Mutating a minibinder against a Streptosporangium deaminase

The target was 2-iminobutanoate/2-iminopropanoate deaminase from Streptosporangium.

Target sequence: MSAPIGTDRAPSPAGHYAQAVRAGDFVYVSGQVPRTPDGGYTPADVAAETRLTLGNLAAIAEAAGGGLGDVVKVTAYLTRQEYFGEFNTAYAEYFGEHRPARTTVVAGLREVKVEVDAVLHLPVLPVLPADGSRPPGGHRCKLPDEHEP

Starting binder: GIYYFALVRFYRDDDGNLRAKISFYRYDEDEDGTFRLLKSIDVSIASRDEAVAIAQEILAELLAQ

The two are predicted to dock like this:
């Protein structure tokens, strides 16, 4: 079962994808970049771009019903190897003592220095209204049937 | 049409108390199929059934708007 999740507190997708998709107990977050929610980009140093990128990730994690503490995997894409130090420092500000598994690679990106995607582990129990109102079945809204009223 | 539902996350706090983070969503089938978070609450509960009852009470309030 999968369901798209979104928020206006992060940039809208710039193509045919969702900000995040829940599949069972996991939430898969699309690659976030240092753009503001309205899509704007102002080039900045790596630390500033990392903070905005992780802020967008955090907003999407909150929309999924969790937070950065629920992230179990991070993939980070940096355009230059020398960015790793500043990236790591800013990254640690957001994750604190929480240490997701992480892959960090050097890759080409359009305009930006930093891109990050993530996976959350966020087990939840779905609850529907008691009157039997429920989202339509099928591919658009796929909830477990565990708690039908 | 417009539909509402909740997702309940159970956890224990540092003192061992059972808690639920309950997140409430709106889905409009005439939009892009995205679940939109309306609000979250975090409550102390005595049982998992209590969290379901709390979620359903608030869902009823949302439907009445």
């Amino acid at each position: 079962m999968s369901a798209p999740i979104g928020t206006d507190r992060a940039p809208s997708p710039a193509g045919h994808y969702a900000q995040a998709v829940r599949a069972g107990d996991f939430v898969y977050v699309s690659g976030q970049v240092p753009r503001t929610p309205d899509g704007g980009y102002t080039p900045a140093d790596v630390a500033a771009e990392t903070r905005l990128t992780l802020g967008n990730l955090a907003a999407i994690a909150e929309a999924a019903g969790g937070g950065l503490g629920d992230v179990v995997k991070v993939t980070a894409y940096l355009t230059r190897q020398e960015y790793f130090g500043e990236f790591n420092t800013a990254y640690a500000e957001y994750f604190g003592e929480h240490r997701p598994a992480r892959t960090t690679v050097v890759a080409g990106l359009r305009e930006v220095k930093v891109e990050v995607d993530a996976v959350l582990h966020l087990p939840v129990l779905p609850v529907l209204p008691a009157d039997g109102s429920r989202p339509p079945g099928g591919h658009r809204c796929k909830l477990p049937d565990e708690h039908e009223p | 049409g417009i539909y509402y539902f909740a997702l309940v996350r159970f956890y224990r706090d540092d003192d061992g108390n059972l808690r639920a983070k309950i997140s409430f969503y709106r889905y409009d089938e005439d939009e892009d199929g995205t679940f939109r978070l309306l609000k979250s609450i975090d409550v102390s509960i005595a049982s998992r059934d209590e969290a379901v009852a709390i979620a359903q009470e608030i869902l009823a309030e949302l439907l009445a708007q």

All structures and binding effects here were computed rather than measured, so they may be mistaken.

1. The first candidate changed binder tyrosine 3 to glutamine, tyrosine 4 to isoleucine and glutamate 31 to tyrosine. Tyr3 had rested on target Arg134, Pro135 and Pro136, Tyr4 had grazed target Pro129, and Glu31 had been free. For this variant, predicted affinity held steady, so the starting design remained the baseline. Gln3 let go, Ile4 settled against target Pro129, and Tyr31 brushed target Asp8, so losses and gains may have cancelled.

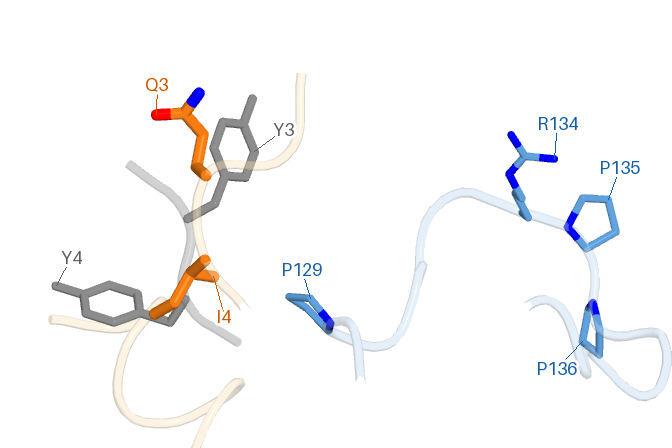
Tyrosine 3 to glutamine and tyrosine 4 to isoleucine near target Pro129 and Arg134 to Pro136, with old side chains gray, new ones orange and target residues blue. Throughout, dashed lines are the polar contacts of just the one model drawn; the text follows the consensus of the predictions, so the two can differ.

2. Next came binder tyrosine 25 to tryptophan and glutamine 56 to methionine. Tyr25 had hydrogen-bonded to the target backbone at Ala63, Ala64 and Gly65. Gln56 had touched target Val127 and Ala130 and bonded to the backbone of Leu128. Given these mutations, predicted binding dropped sharply, and no reliable complex emerged. Tryptophan may have been too bulky, or methionine's inability to donate a side-chain hydrogen bond may have mattered.

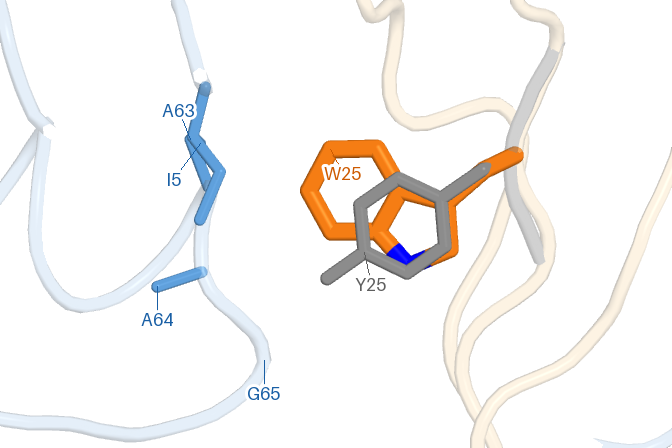
Tyrosine 25 to tryptophan, overlaid on the baseline's pose, near target Ile5, Ala63, Ala64 and Gly65.

3. This candidate took binder arginine 9 to glutamine, glutamate 31 to tyrosine and leucine 59 to arginine. Arg9 had formed a salt bridge with target Asp70 and leaned on Leu122, Glu31 had no partner, and Leu59 had covered target Val127, Leu128 and Pro129. Versus the baseline, it was predicted to bind far worse, with its placement uncertain. Since Tyr31 had been tolerated before, the likelier causes were removing the bridging charge or putting a charge on a hydrophobic patch.

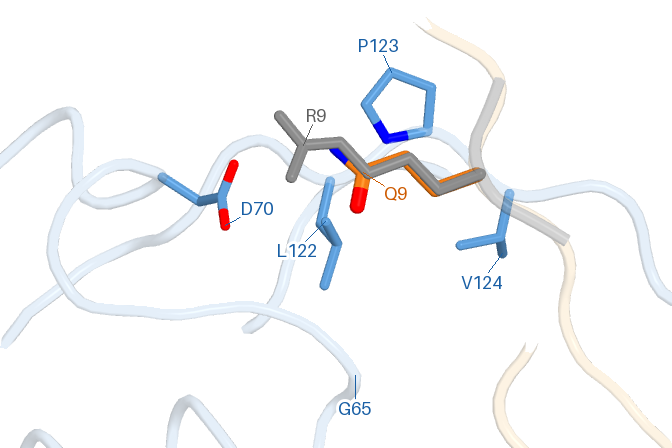
Arginine 9 to glutamine near target Gly65, Asp70 and Leu122 to Val124.

4. Binder alanine 6 went to arginine, valine 8 to tyrosine and leucine 37 to phenylalanine. Ala6 and Val8, in the first strand, had paired backbone to backbone with target Val127 and Leu125, while Leu37 had touched target Ala63. Computed affinity declined steeply, and the model could not place the binder with confidence. The larger side chains may have crowded the strand pairing or the binder's own fold.

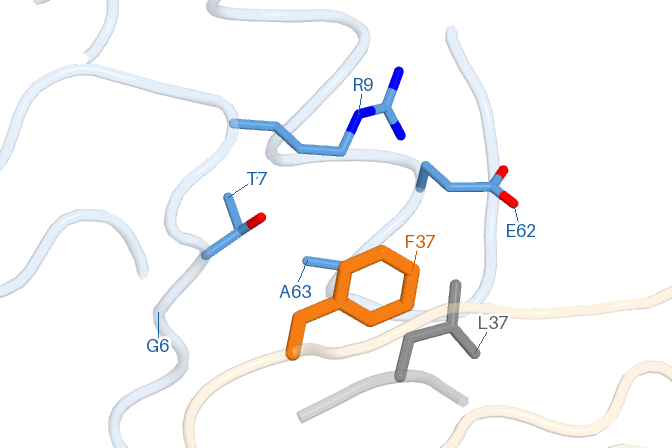
Leucine 37 to phenylalanine near target Gly6, Thr7, Arg9, Glu62 and Ala63.

5. Here binder leucine 7 became valine and arginine 36 became isoleucine. Leu7 had spanned target Val124 and Pro126, and Arg36 had lain against target Gly6 with a salt bridge to Asp8. Predicted binding dropped. The shorter Val7 kept target Val124 but missed Pro126, Ile36 only skimmed Gly6, and binder Phe5 lost target Leu143. Any of these losses could have contributed.

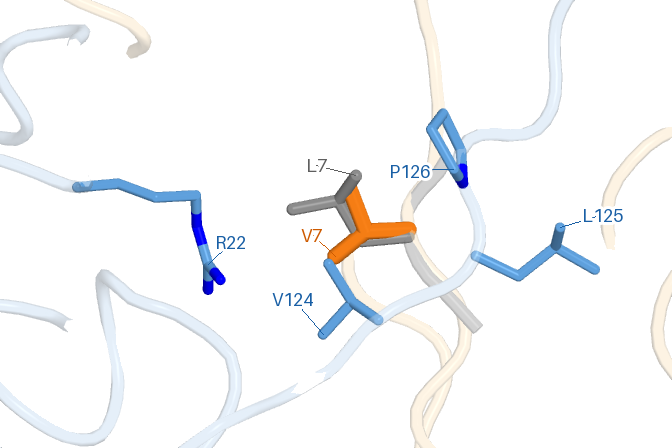
Leucine 7 to valine near target Arg22 and Val124 to Pro126.

6. The next mutations were binder glycine 33 to leucine, in a loop grazing target Pro4, and valine 52 to asparagine, on the helix against target Val127. This candidate was expected to bind about as well as the baseline, which stayed. Leu33 reached target Arg140, while the polar Asn52 kept only slight contact with Val127, plausibly an even trade.

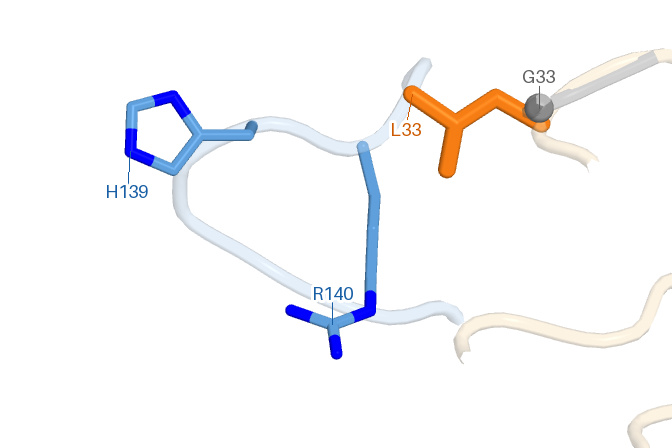
Glycine 33 to leucine near target His139 and Arg140.

7. Binder tyrosine 25 went to phenylalanine and threonine 34 to isoleucine. Tyr25 had bonded to the target backbone from Ala63 to Gly65, and Thr34 had touched target Ile5 and Gly6. Predicted affinity improved, and this became the baseline. Phe25 sat against target Ala64, Ile34 extended its reach to target Pro4, and binder Lys21 picked up the backbone of target Gly65. Added nonpolar contact probably helped, and the tyrosine hydroxyl appeared dispensable.

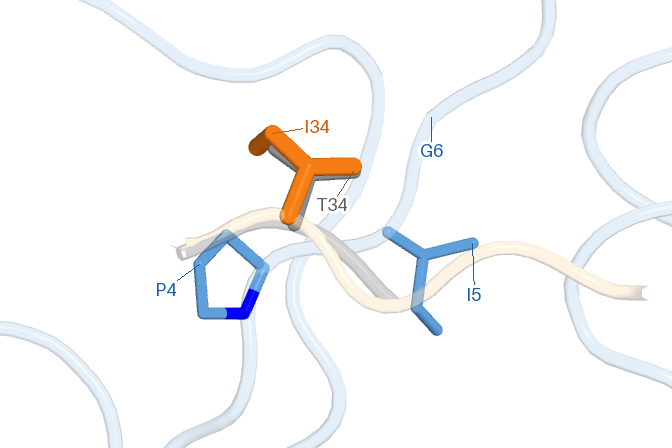
Threonine 34 to isoleucine near target Pro4, Ile5 and Gly6.

8. This candidate changed binder phenylalanine 5 to arginine, phenylalanine 25 to tryptophan and isoleucine 34 to serine. Phe5 had skimmed target Val127 and Leu128, Phe25 had met target Ala64, and Ile34 had covered target Pro4 to Gly6. Modelled binding dropped sharply, leaving no trustworthy arrangement. Tryptophan 25 had now accompanied this result twice, which suggested limited room, though two hydrophobic side chains were also lost.

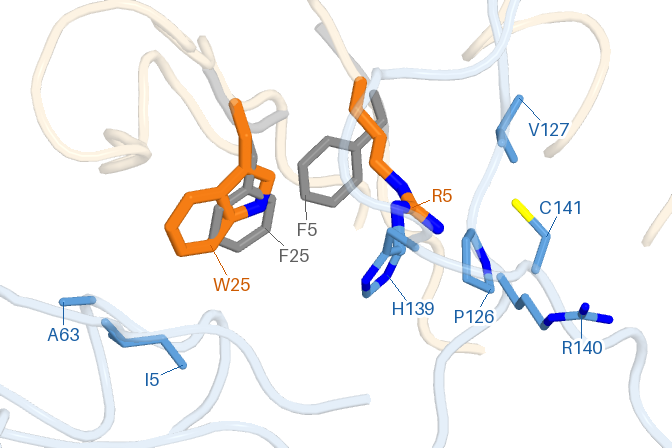
Phenylalanine 5 to arginine and phenylalanine 25 to tryptophan near target Ile5, Ala63, Pro126, Val127 and His139 to Cys141.

9. Next were binder phenylalanine 5 to tryptophan, lysine 21 to isoleucine and phenylalanine 35 to tyrosine. Phe5 had grazed target Val127 and Leu128, and Lys21 had bonded to the backbone of target Gly65 and Gly66. Phe35 had touched target Ala3 and Cys141 while pairing with the backbone of Pro4 and Gly6. Versus the baseline, the candidate was predicted to bind far worse. Trp5 and Tyr35 both met target Pro135, but Ile21 made no lasting contact and Tyr35 lost its bond to target Gly6. The missing hydrogen bonds may have outweighed the new packing.

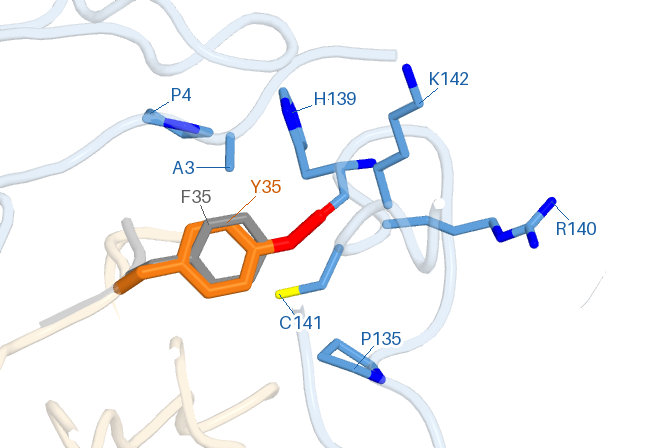
Phenylalanine 35 to tyrosine near target Ala3, Pro4, Pro135 and His139 to Lys142.

10. Binder phenylalanine 10, which had rested on target Leu125, became leucine, and arginine 36, by now only brushing target Gly6, became glutamate. Predicted affinity declined steeply. Neither new residue held on to the target, and binder Ile34 lost target Pro4 and Ile5. Leucine may have been too short, and glutamate may have been repelled by target Asp8.

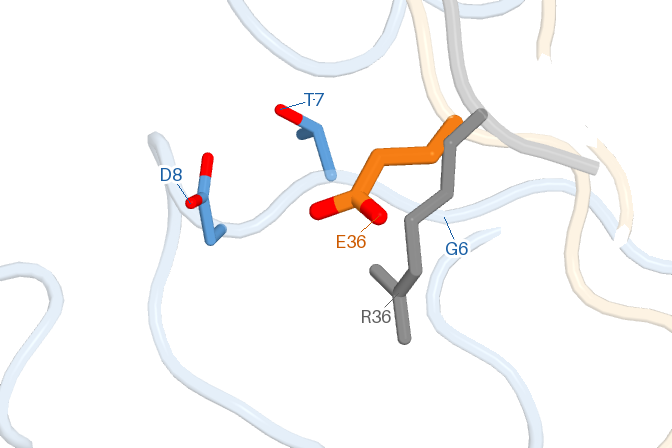
Arginine 36 to glutamate near target Gly6, Thr7 and Asp8.

11. This candidate took binder arginine 9 to lysine, leucine 18 to arginine and phenylalanine 35 to tyrosine. Arg9 had engaged target Asp70 and Leu122, Leu18 had no partner, and Phe35 had contacted target Ala3, Pro4, Gly6 and Cys141. Predicted binding rose, making this the baseline. Lys9 kept both partners and Arg18 stayed free. Tyr35 retained both backbone bonds and traded target Cys141 for Pro135 and Leu143. Binder Lys21 exchanged its bond to target Gly65 for a salt bridge with Glu62, which may have helped, though no mutation could be credited alone.

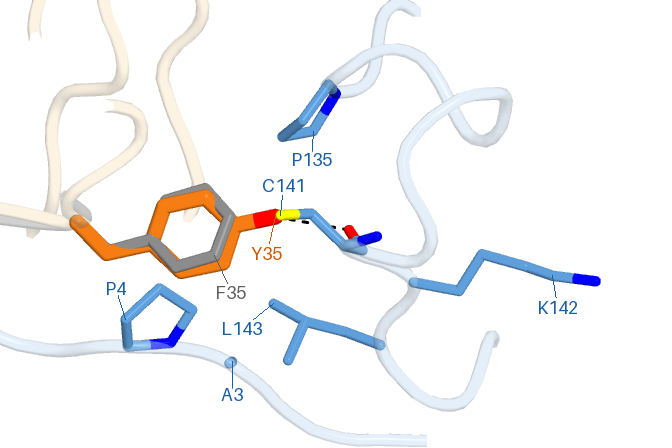
Phenylalanine 35 to tyrosine near target Ala3, Pro4, Pro135 and Cys141 to Leu143.

12. Then binder isoleucine 34 went to leucine, alanine 55 to leucine and leucine 59 to alanine. Ile34 had covered target Pro4 to Gly6, Ala55 had touched target Val127, and Leu59 had spanned target Val127 to Pro129. The candidate was expected to bind far worse than the baseline, and its position was unresolved. Moving bulk along the helix may have crowded target Val127 while leaving a gap beside it.

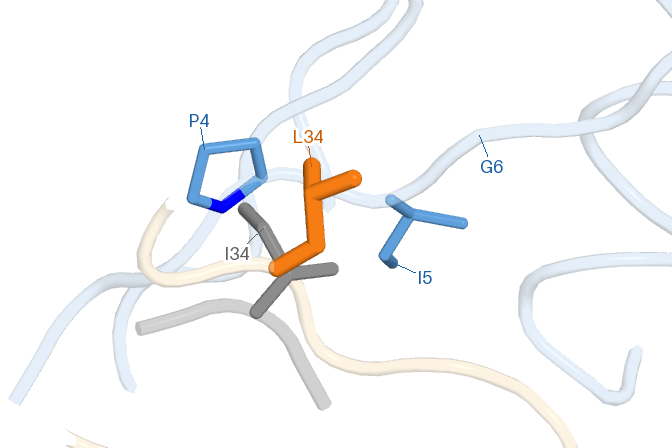
Isoleucine 34 to leucine near target Pro4, Ile5 and Gly6.

13. Binder arginine 26, in the second strand, became serine, and leucine 62, in the helix, became isoleucine. Neither had made a lasting target contact. Computed affinity improved, and both mutations entered the baseline. The new residues also stayed clear of the target, while binder Phe5 and Glu29 lost target Pro135 and Pro136, respectively. The contacts did not explain the gain.

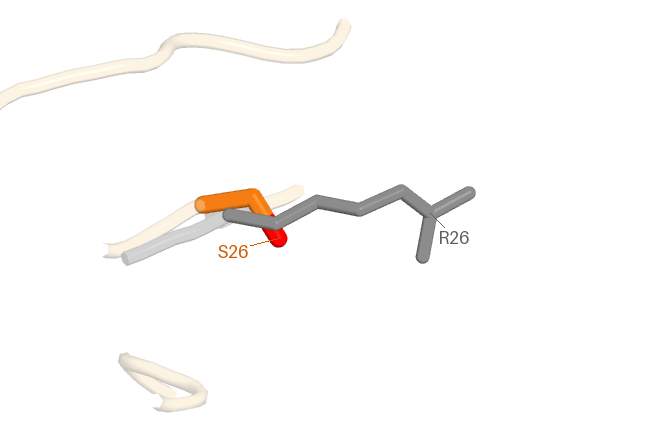
Arginine 26 to serine, with no target residue close enough to draw.

14. Next came binder glycine 1 to glutamine, glutamate 29 to leucine and leucine 59 to tyrosine. Gly1 had been free, Glu29 had formed a salt bridge with target Arg134, and Leu59 had covered target Val127 to Pro129. Predicted binding dropped sharply. Gln1 stayed free and Leu29 merely brushed target Pro136. Tyr59 kept the leucine's contacts and bonded to the backbone of target Val127, but binder Gln56 lost Val127 and Leu63 lost target Pro129. The broken bridge or a displaced helix could have been responsible.

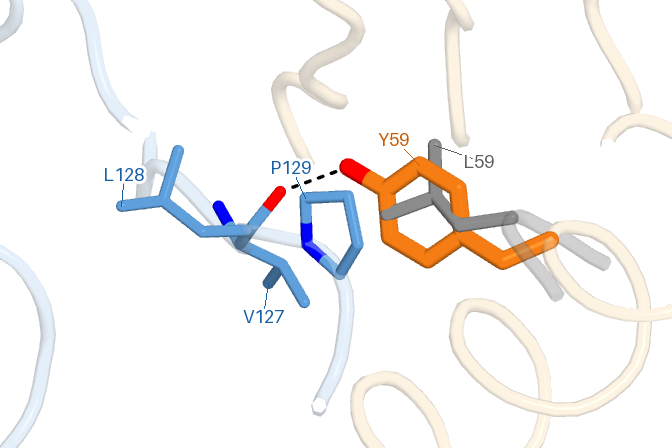
Leucine 59 to tyrosine near target Val127, Leu128 and Pro129.

15. This candidate changed binder tyrosine 35 to phenylalanine and leucine 63 to alanine. In the current baseline, Tyr35 had touched target Ala3 and Cys141 and paired with Pro4 and Gly6, while Leu63 had met target Pro129. It was predicted to bind equally well, and the baseline stayed. Phe35 kept the backbone bonds and shifted from target Cys141 to Lys142 and Leu143. Ala63 lost contact, apparently at little cost.

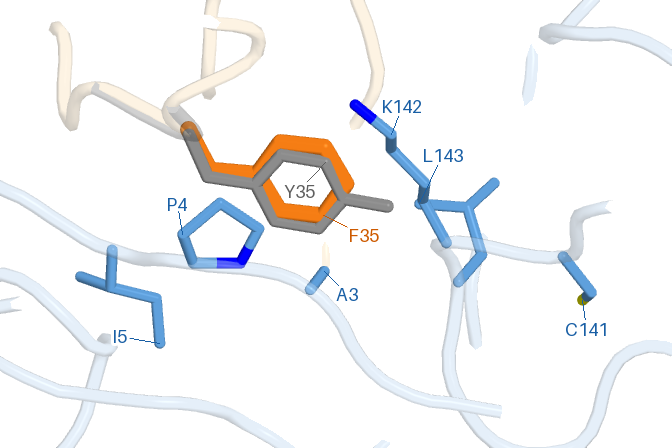
Tyrosine 35 to phenylalanine near target Ala3 to Ile5 and Cys141 to Leu143.

16. From those same starting contacts, binder tyrosine 35 went to glutamate and leucine 63 to alanine. Predicted affinity held steady, leaving the baseline unchanged. Ala63 again let go. Glu35 kept target Ala3 and both backbone bonds, and formed a salt bridge with target Arg22, which perhaps made up for the missing ring.

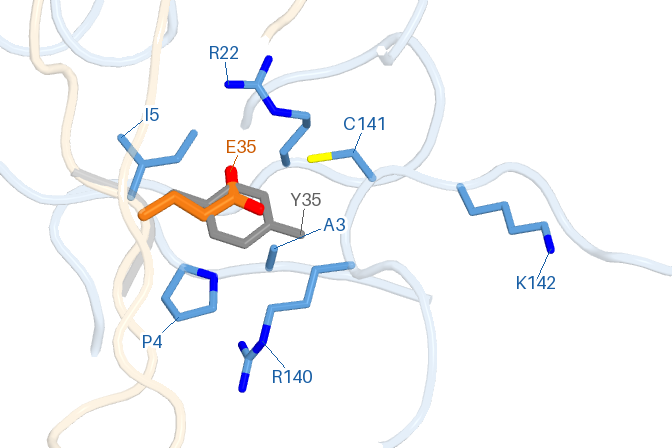
Tyrosine 35 to glutamate near target Ala3 to Ile5, Arg22 and Arg140 to Lys142.

17. Binder tyrosine 35, paired with target Pro4 and Gly6, went to phenylalanine, and leucine 63, against target Pro129, to glutamate. Modelled binding stayed level, and neither mutation was kept. Phe35 preserved the pairing and added target Ile5 and Leu143, while Glu63 still touched target Pro129. Both positions seemed permissive.

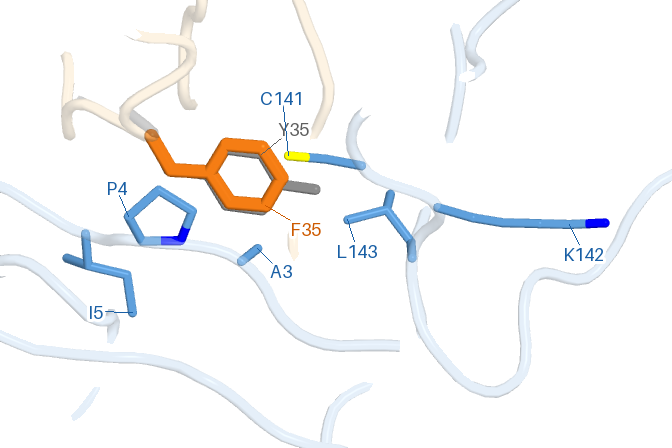
Tyrosine 35 to phenylalanine near target Ala3 to Ile5 and Cys141 to Leu143.

The best design was candidate 13, which carried the mutations from candidates 7, 11 and 13. It had a confidently modelled interface and was predicted to bind far better than the starting binder.

Final binder: GIYYFALVKFYRDDDGNRRAKISFFSYDEDEDGIYRLLKSIDVSIASRDEAVAIAQEILAEILAQ

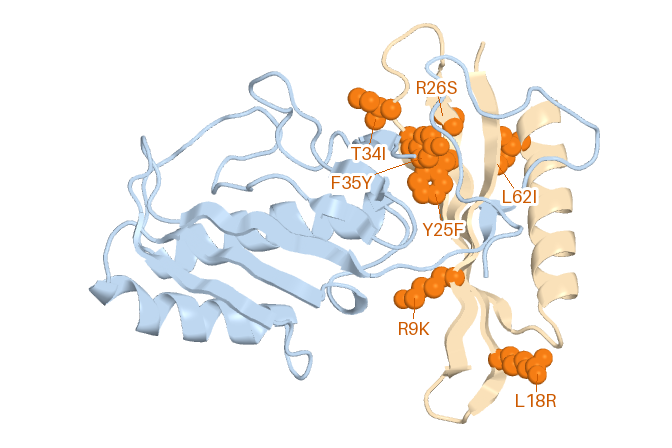
The whole final complex, with the target pale blue, the binder pale orange and side chains that differ from the start as orange spheres.

What did this target want? Because mutations came in groups, the lessons were inferences. The predictions favored backbone pairing at two places: binder Ala6 and Val8 with target Val127 and Leu125, and binder position 35 with target Pro4 and Gly6. Around these they favored fitted nonpolar side chains, namely binder Leu7 and Phe10 along target Val124 to Pro126, Ala55 and Leu59 over target Val127 to Pro129, Phe25 against target Ala64, and Ile34 on target Pro4 to Gly6. The favored polar contacts were lysine or arginine at binder position 9 facing target Asp70, Lys21 facing target Glu62 and Gly66, Glu29 facing target Arg134, and Gln56 bonding to the backbone of target Leu128.

Binder position 35 accepted tyrosine, phenylalanine or glutamate when its backbone pairing survived, and position 63 accepted leucine, alanine or glutamate. The predictions argued against tryptophan at binder position 25, added bulk at 6, 8 or 55, isoleucine or glutamate at 36, replacing Leu59, and removing the charges at 9, 21 or 29.